Designing a Minibinder for a Gluconate 2-Dehydrogenase Subunit 3 Family Protein

The target is a gluconate 2-dehydrogenase subunit 3 family protein from Spirosomataceae; the sequence used may be one domain of it. The binder is a minibinder of 66 residues. Every structure and every outcome described here is computed, by predicting the complex and scoring its interface, and none is measured.

Target sequence: MNRREVLKNAALATGGFMAWPTWAEAWNLSHVRQENTFLSDEQASVLASMVDTIIPTTDTPGAKDLEVPAFVQKMLADCYEKEIQENVRKGLEKTDAIAKDSYLRAFSNCNSLQRKDVLNKIVLSSDQPLKDCFALIKSLTVMGFTTSEYVQTKFLNYNPVPGHYYGCVPV

Starting design: QHHIFREMFELLKKGGKENYKKAYDLMKDYMKKEGDEDSFKLLVNPDDPNLGKYLMTFFEINIRKQ

The starting design is the first reference. The model does not settle on a reliable way of seating it against the target, so its contacts cannot be read. Each trial changes a few residues of the current reference, and a changed design becomes the new reference only if it is predicted to bind better.

Trial 1 makes three changes: D to E at position 36, in a loop, and L to F at position 42 and L to R at position 43, both in helix 3. As long as these changes are included, the binder is predicted to underperform the reference, which stays as it was. Neither design has a dependable pose, so contacts cannot explain the result.

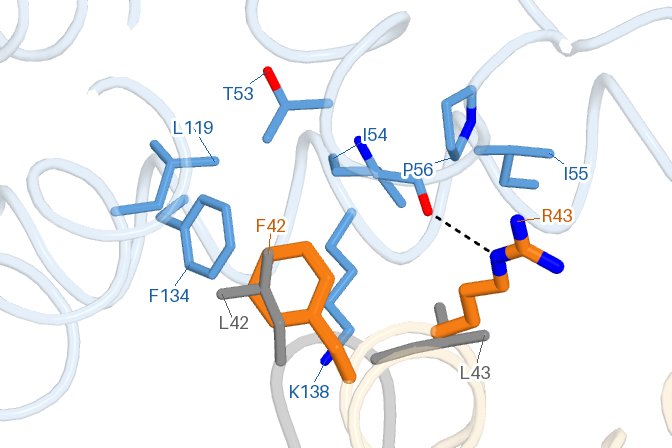
L42F and L43R in the binder, old side chains gray and new ones orange, near target residues I54, L119, F134 and K138 in blue. In every panel, a dashed line is a polar contact in that particular model; only those that persist from model to model count as bonds in the text.

Trial 2 changes S to E at position 39 and L to E at position 43, both in helix 3, and I to M at position 61 in helix 4. Relative to the reference, these changes make the binder a poorer predicted binder of the target, and they are dropped. Again there is no trustworthy pose before or after, and the cause stays open.

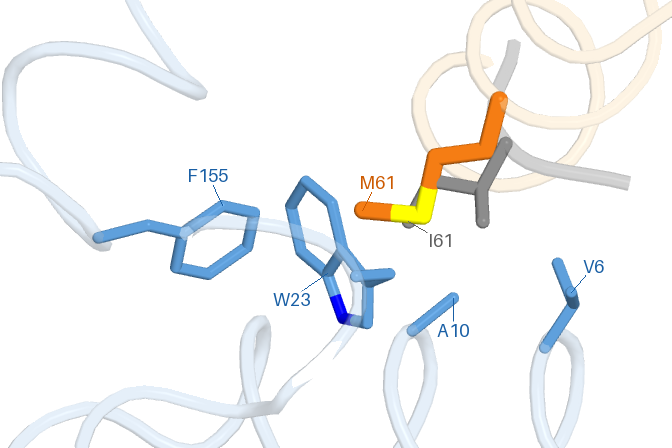
I61M in the binder, with the old binder laid onto the new pose, near target residues V6, A10, W23 and F155.

Trial 3 changes L to I at position 42 in helix 3, N to S at position 45 in the loop that follows, and I to L at position 61 in helix 4. If you make these changes, predicted binding to the target goes up by a large margin, and the result is the new reference. The binder now has a readable pose. I42 lies against target residues I54, K116 and L119, and L61 against I55 and F145, while S45 makes no lasting contact. Nonpolar side chains probably suit these largely nonpolar patches, though the trial cannot say which change matters most.

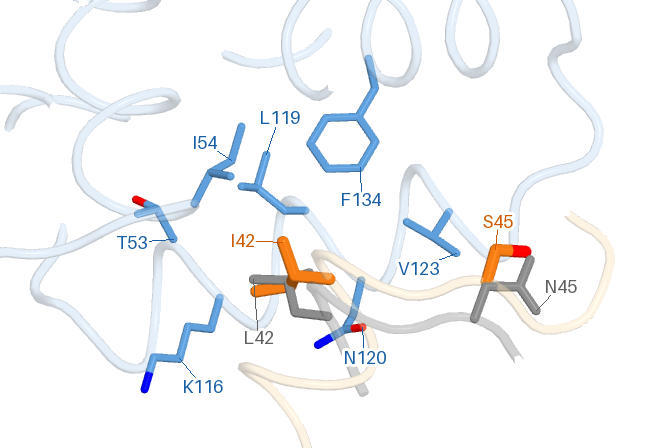
L42I and N45S in the binder, near target residues I54, K116, L119 and F134.

Trial 4 changes I back to L at position 42, T to V at position 57 and L to A at position 61, the last two in helix 4. As long as these changes are included, the binder is predicted to fall far short of the reference, which is kept. In the reference, T57 touches the target's V142, and I42 and L61 hold the contacts just described; in the variant none can be placed with confidence. Alanine's small side chain may cover too little of I55 and F145, but the three changes are not separated.

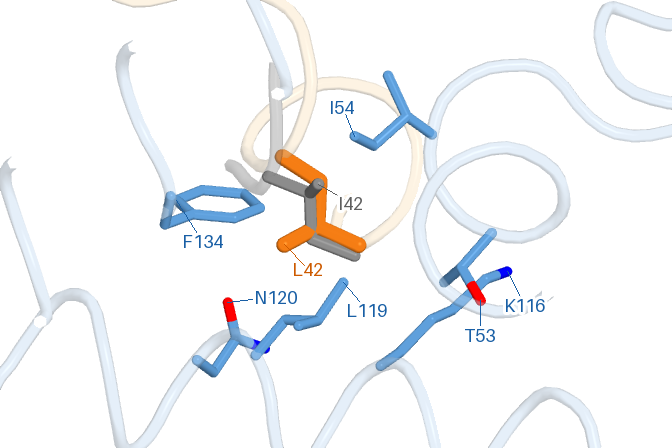
I42L in the binder, near target residues I54, K116, L119 and F134.

Trial 5 changes D to N at position 36, S to D at position 39 and L to N at position 43. Relative to the reference, these changes make the binder a far poorer predicted binder, and they are not kept. In the reference, D36 forms a salt bridge with the target's K116, S39 hydrogen-bonds to the same lysine, and L43 rests on K138 while its backbone hydrogen-bonds to it. The variant has no reliable pose. One likely factor is that asparagine, being neutral, cannot replace the salt bridge.

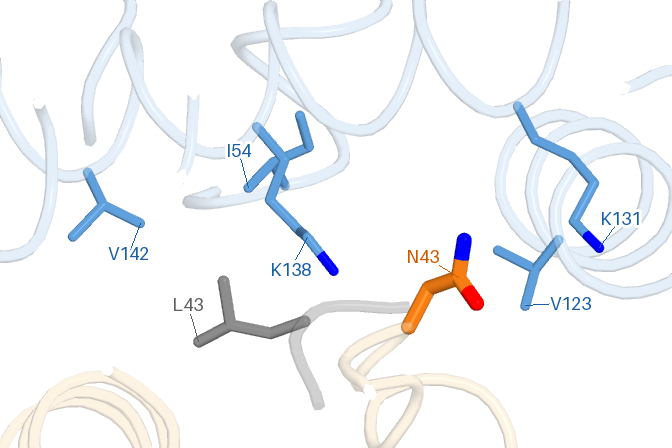
L43N in the binder, with the variant laid onto the earlier design's pose, near target residues I54, K138 and V142.

Trial 6 changes F to L at position 9 in helix 1 and K to P at position 65 in the loop near the end of the chain. If you make these changes, predicted binding goes down, and the reference stands. Position 9 has no lasting contact either way. K65 lies along the target's F155, whereas P65 touches nothing steadily and the pose shifts. Proline's shorter side chain probably gives up that contact.

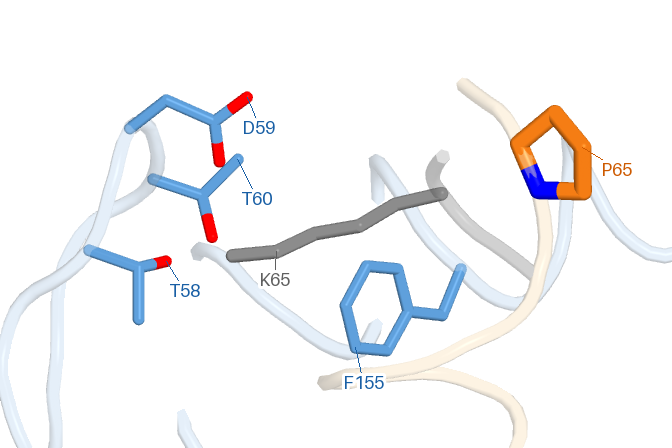
K65P in the binder, near target residues T58, D59, T60 and F155.

Trial 7 changes L to V at position 43, K to R at position 53 and E to F at position 60, the last two in helix 4. As long as these changes are included, the binder is predicted to underperform the reference badly, and they are set aside. In the reference, the side chain of K53 hydrogen-bonds to the backbone of the target's N9 and lies against that residue, L43 holds K138, and E60 only grazes Y158. The variant has no dependable pose. Since K53R keeps the positive charge and L43V stays nonpolar, the contacts do not make the cause plain.

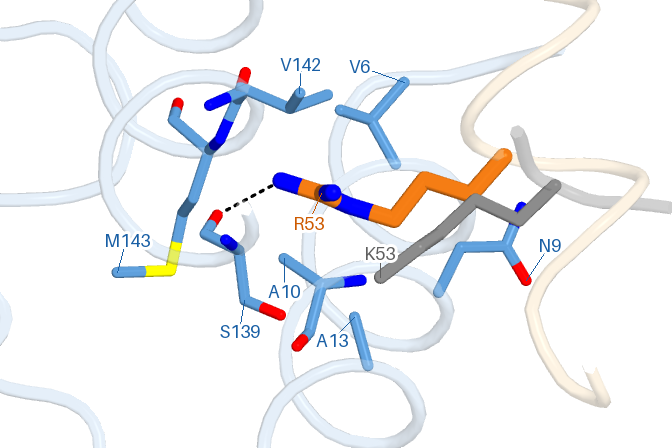
K53R in the binder, near target residues V6, N9, A10 and V142.

Trial 8 changes D to S at position 36, S to T at position 39 and K to R at position 53. Relative to the reference, these changes make the binder a much poorer predicted binder, and the reference is unchanged. The old contacts of D36 and S39 with K116, and of K53 with N9, can no longer be assigned. Serine carries no charge to pair with K116, which may contribute.

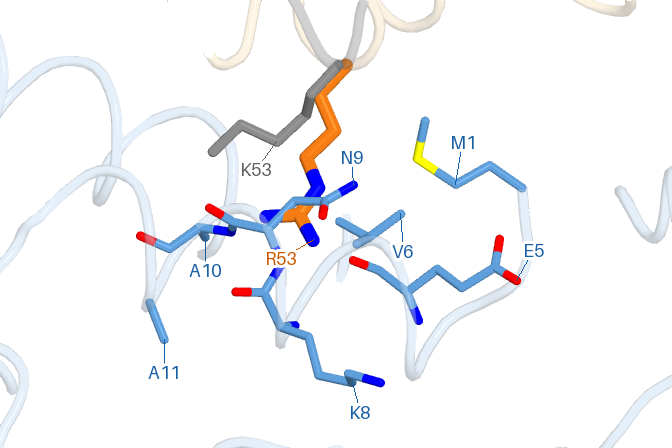
K53R in the binder, with the variant laid onto the earlier design's pose, near target residues E5, V6, N9 and A10.

Trial 9 changes I to V at position 4 in helix 1, and K to P at position 53 and Y to D at position 54 in helix 4. If you make these changes, predicted binding goes down sharply, and they are discarded. I4 has no steady contact to lose, but K53 holds N9, and Y54 lies against the target's K138 and V142. The variant cannot be placed reliably. Proline tends to disrupt helices, so it may disturb helix 4 itself.

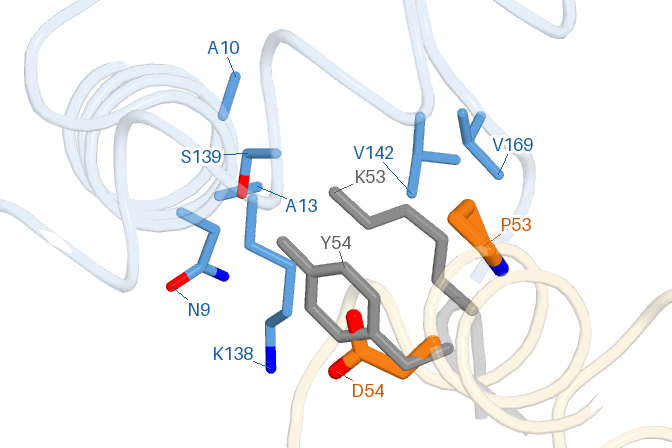
K53P and Y54D in the binder, near target residues N9, A10, K138 and V142.

Trial 10 changes D to W at position 36 and K to Q at position 41 in helix 3. As long as these changes are included, the binder is predicted to trail the reference by a wide margin, and it is not carried forward. K41 has only a marginal contact with the target's N120, while D36 holds the salt bridge with K116. Tryptophan is large and uncharged, so it cannot restore that pairing, and the pose is lost.

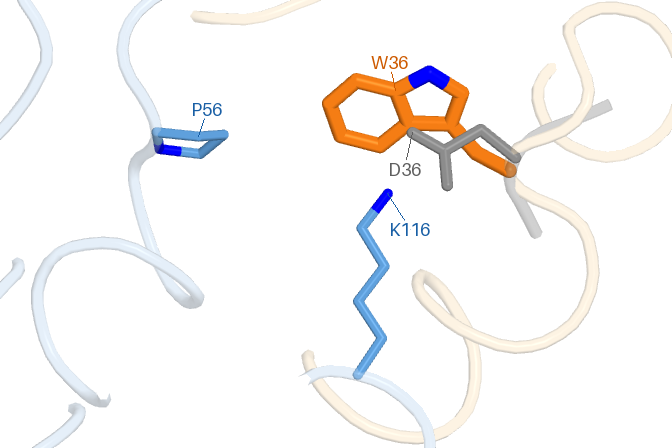
D36W in the binder, with the variant laid onto the earlier design's pose, near target residues P56 and K116.

Trial 11 changes I to L at position 42, K to P at position 53 and Y to E at position 54. Relative to the reference, these changes make the binder a far poorer predicted binder, and the reference remains. The contacts of I42 with I54, K116 and L119, of K53 with N9, and of Y54 with K138 and V142 all become unreadable. The proline in helix 4 is again a plausible cause, not an isolated one.

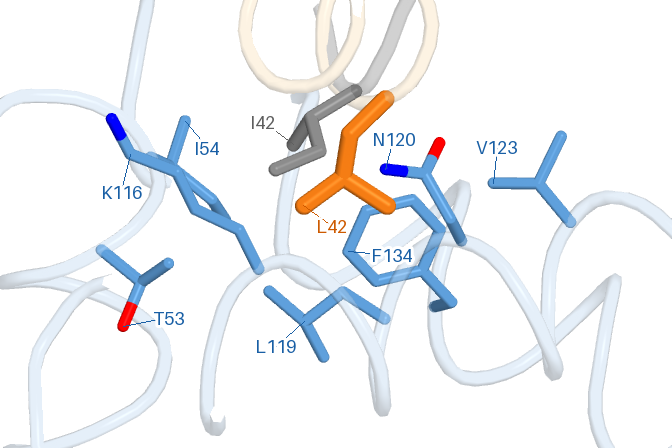
I42L in the binder, with the variant laid onto the earlier design's pose, near target residues I54, K116, L119 and F134.

Trial 12 changes I to L at position 42, K to G at position 53 and R to F at position 64, in the loop after helix 4. If you make these changes, predicted binding drops a long way, and they are rejected. In the reference, R64 lies against the target's Y158; in the variant this contact, like those of I42 and K53, has no reliable counterpart. Glycine has no side chain with which to reach N9, which may be part of the loss.

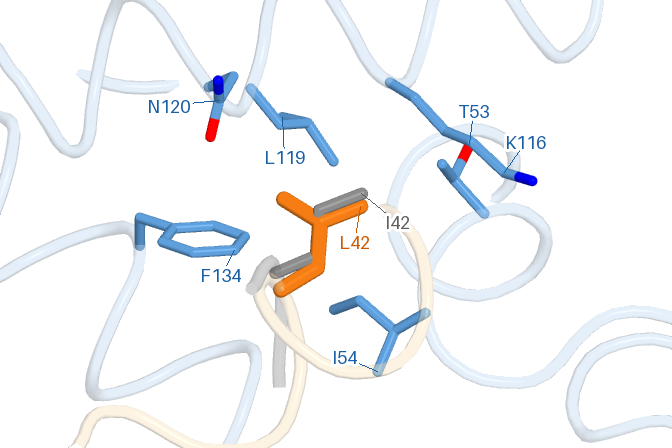
I42L in the binder, near target residues I54, K116, L119 and F134.

Trial 13 changes D to I at position 38 in helix 3, S to N at position 45 and T to I at position 57. As long as these changes are included, the binder is predicted to outbind the reference, and it takes over that role. The pose shifts. I38 touches N120 as well as K116, which D38 already met; N45 lightly touches K138; I57 stays against V142; and the backbone of I42 gains a hydrogen bond to K138. Isoleucine's larger nonpolar surface probably suits V142 better than threonine's, though the gain belongs to the set.

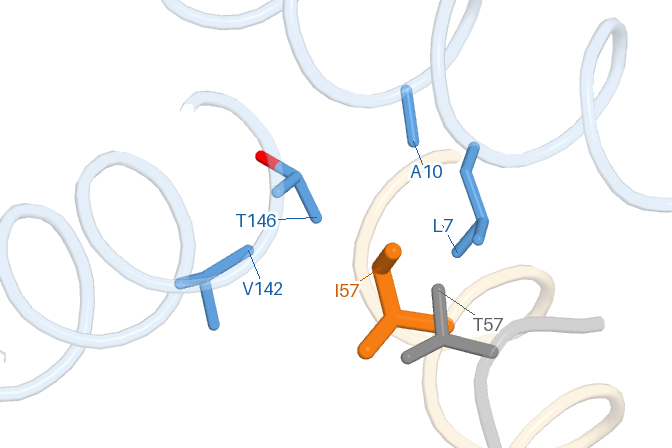
T57I in the binder, near target residues L7, A10, V142 and T146.

Trial 14 changes D to Y at position 36, S to Q at position 39 and L to Q at position 43. Relative to the reference, these changes make the binder a far poorer predicted binder, and they go no further. The contacts with K116 and K138 at these positions are lost along with a dependable pose. Tyrosine, like the other replacements tried at position 36 since the pose became readable, lacks aspartate's negative charge.

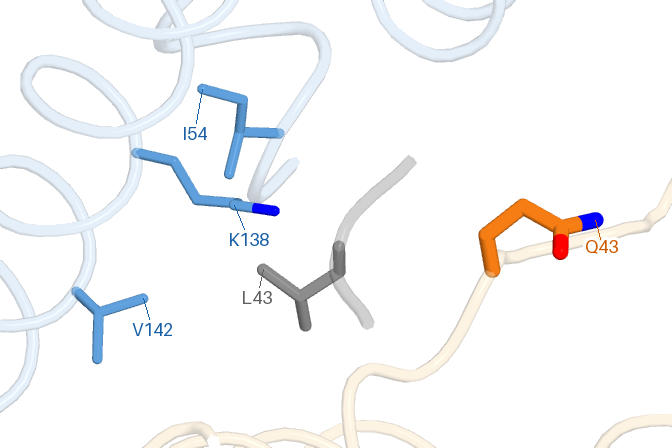
L43Q in the binder, with the variant laid onto the earlier design's pose, near target residues I54, K138 and V142.

Trial 15 changes Y to E at position 54 and E to F at position 60, both in helix 4. If you make these changes, predicted binding goes up, and the design becomes the reference. Y54 had rested on V142; E54 instead forms a salt bridge with K138. E60 had no lasting contact, while F60 lies against F155. The pose shifts, so D48 also pairs with K138, I42 meets I54 and I57 meets I55, while I42 loses its backbone hydrogen bond and the side chain of L43 leaves K138. A negative charge near K138 and an aromatic ring near F155 are both plausible helps.

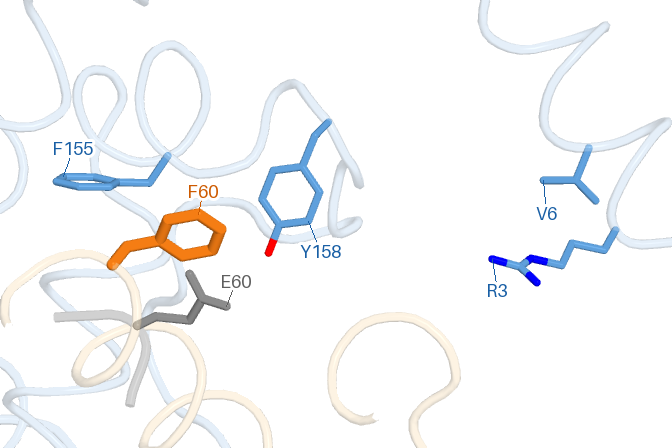
E60F in the binder, near target residues R3, V6, F155 and Y158.

Trial 16 changes L to F at position 43, M to R at position 56 in helix 4 and K to L at position 65. As long as these changes are included, the binder is predicted to underperform the reference, which is retained. F43 keeps the backbone hydrogen bond to K138 and adds contacts with I54, K138 and V142, and position 56 touches nothing steadily before or after. K65, however, had a salt bridge with D59 and hydrogen bonds to T58 and T60; L65 meets F145 and F155 instead, in a different pose. Leucine's lack of charge may explain part of the loss.

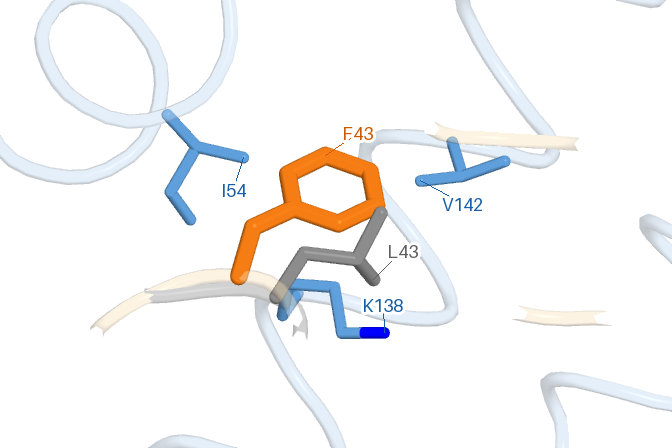
L43F in the binder, with the old binder laid onto the new pose, near target residues I54, K138 and V142.

Trial 17 changes F to Y at position 9 and L to V at position 61. Relative to the reference, these changes make the binder a better predicted binder, and they are kept. Position 9 still has no lasting contact. L61 had only lightly touched I55 and T60; V61 lies against I55, T58 and F145, and its backbone hydrogen-bonds to T58. The pose shifts and K65 gives up its hydrogen bonds to T58 and T60. The fuller nonpolar contact at position 61 probably outweighs that loss.

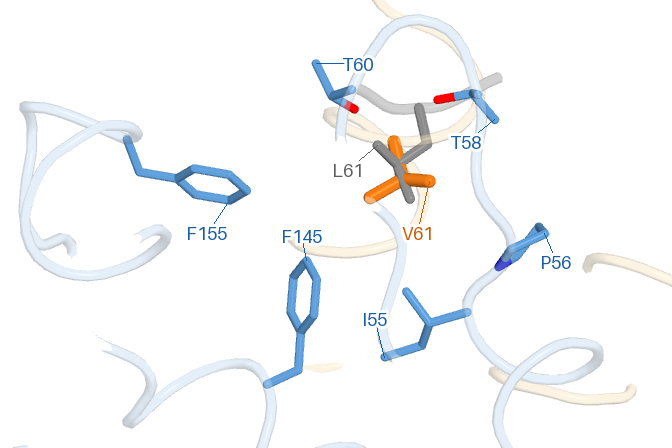
L61V in the binder, near target residues I55, T58, T60 and F145.

This last design is the overall best, and it is predicted to bind far better than the starting one, with a confident interface.

Best design: QHHIFREMYELLKKGGKENYKKAYDLMKDYMKKEGDEISFKILVNPDDPNLGKELMIFFFVNIRKQ

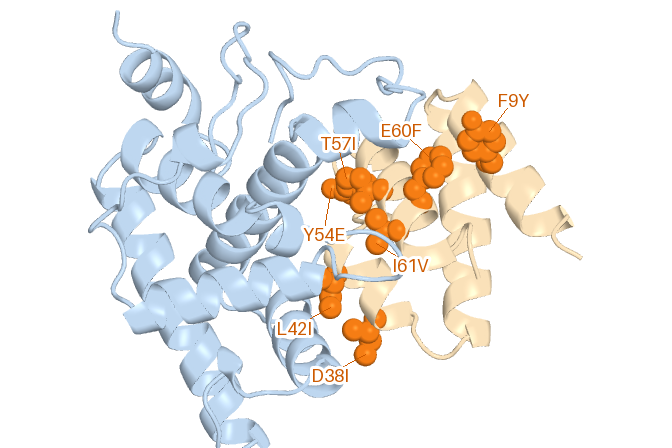
The whole complex, target pale blue and binder pale orange, with the side chains that differ from the starting design shown as orange spheres.

What this target wants, as far as the predictions go, is a nonpolar core with charges placed around it. In the core, the binder's I42 meets I54, K116, L119 and F134, I57 meets I55, V142, F145 and T146, and V61 meets I55, T58 and F145. The predictions favor branched nonpolar side chains here: isoleucine at 42 and 57, and valine at 61. Going back to leucine at 42 appears only in losing sets, always with other changes, and alanine at 61 also loses in company.

The target's lysines favor negative partners. D36 pairs with K116, and every replacement tried there loses, including glutamate, though never alone. S39 hydrogen-bonds to K116, and its replacements also fail in company. I38 shows that a nonpolar neighbor can sit beside K116 while D36 supplies the charge. D48 and E54 both pair with K138, and the backbone of L43 hydrogen-bonds to it. Keeping leucine at 43 is the safer choice, since no replacement there has won, but none was tested by itself.

In helix 4, K53 is best left alone: arginine, proline and glycine all appear in losing sets, and in the best design K53 lies against T146. Proline within this helix is a particular risk. At position 65, proline and leucine both come with losses, so lysine is favored, though its hydrogen bonds prove dispensable. Whether any of these designs binds in reality remains unknown.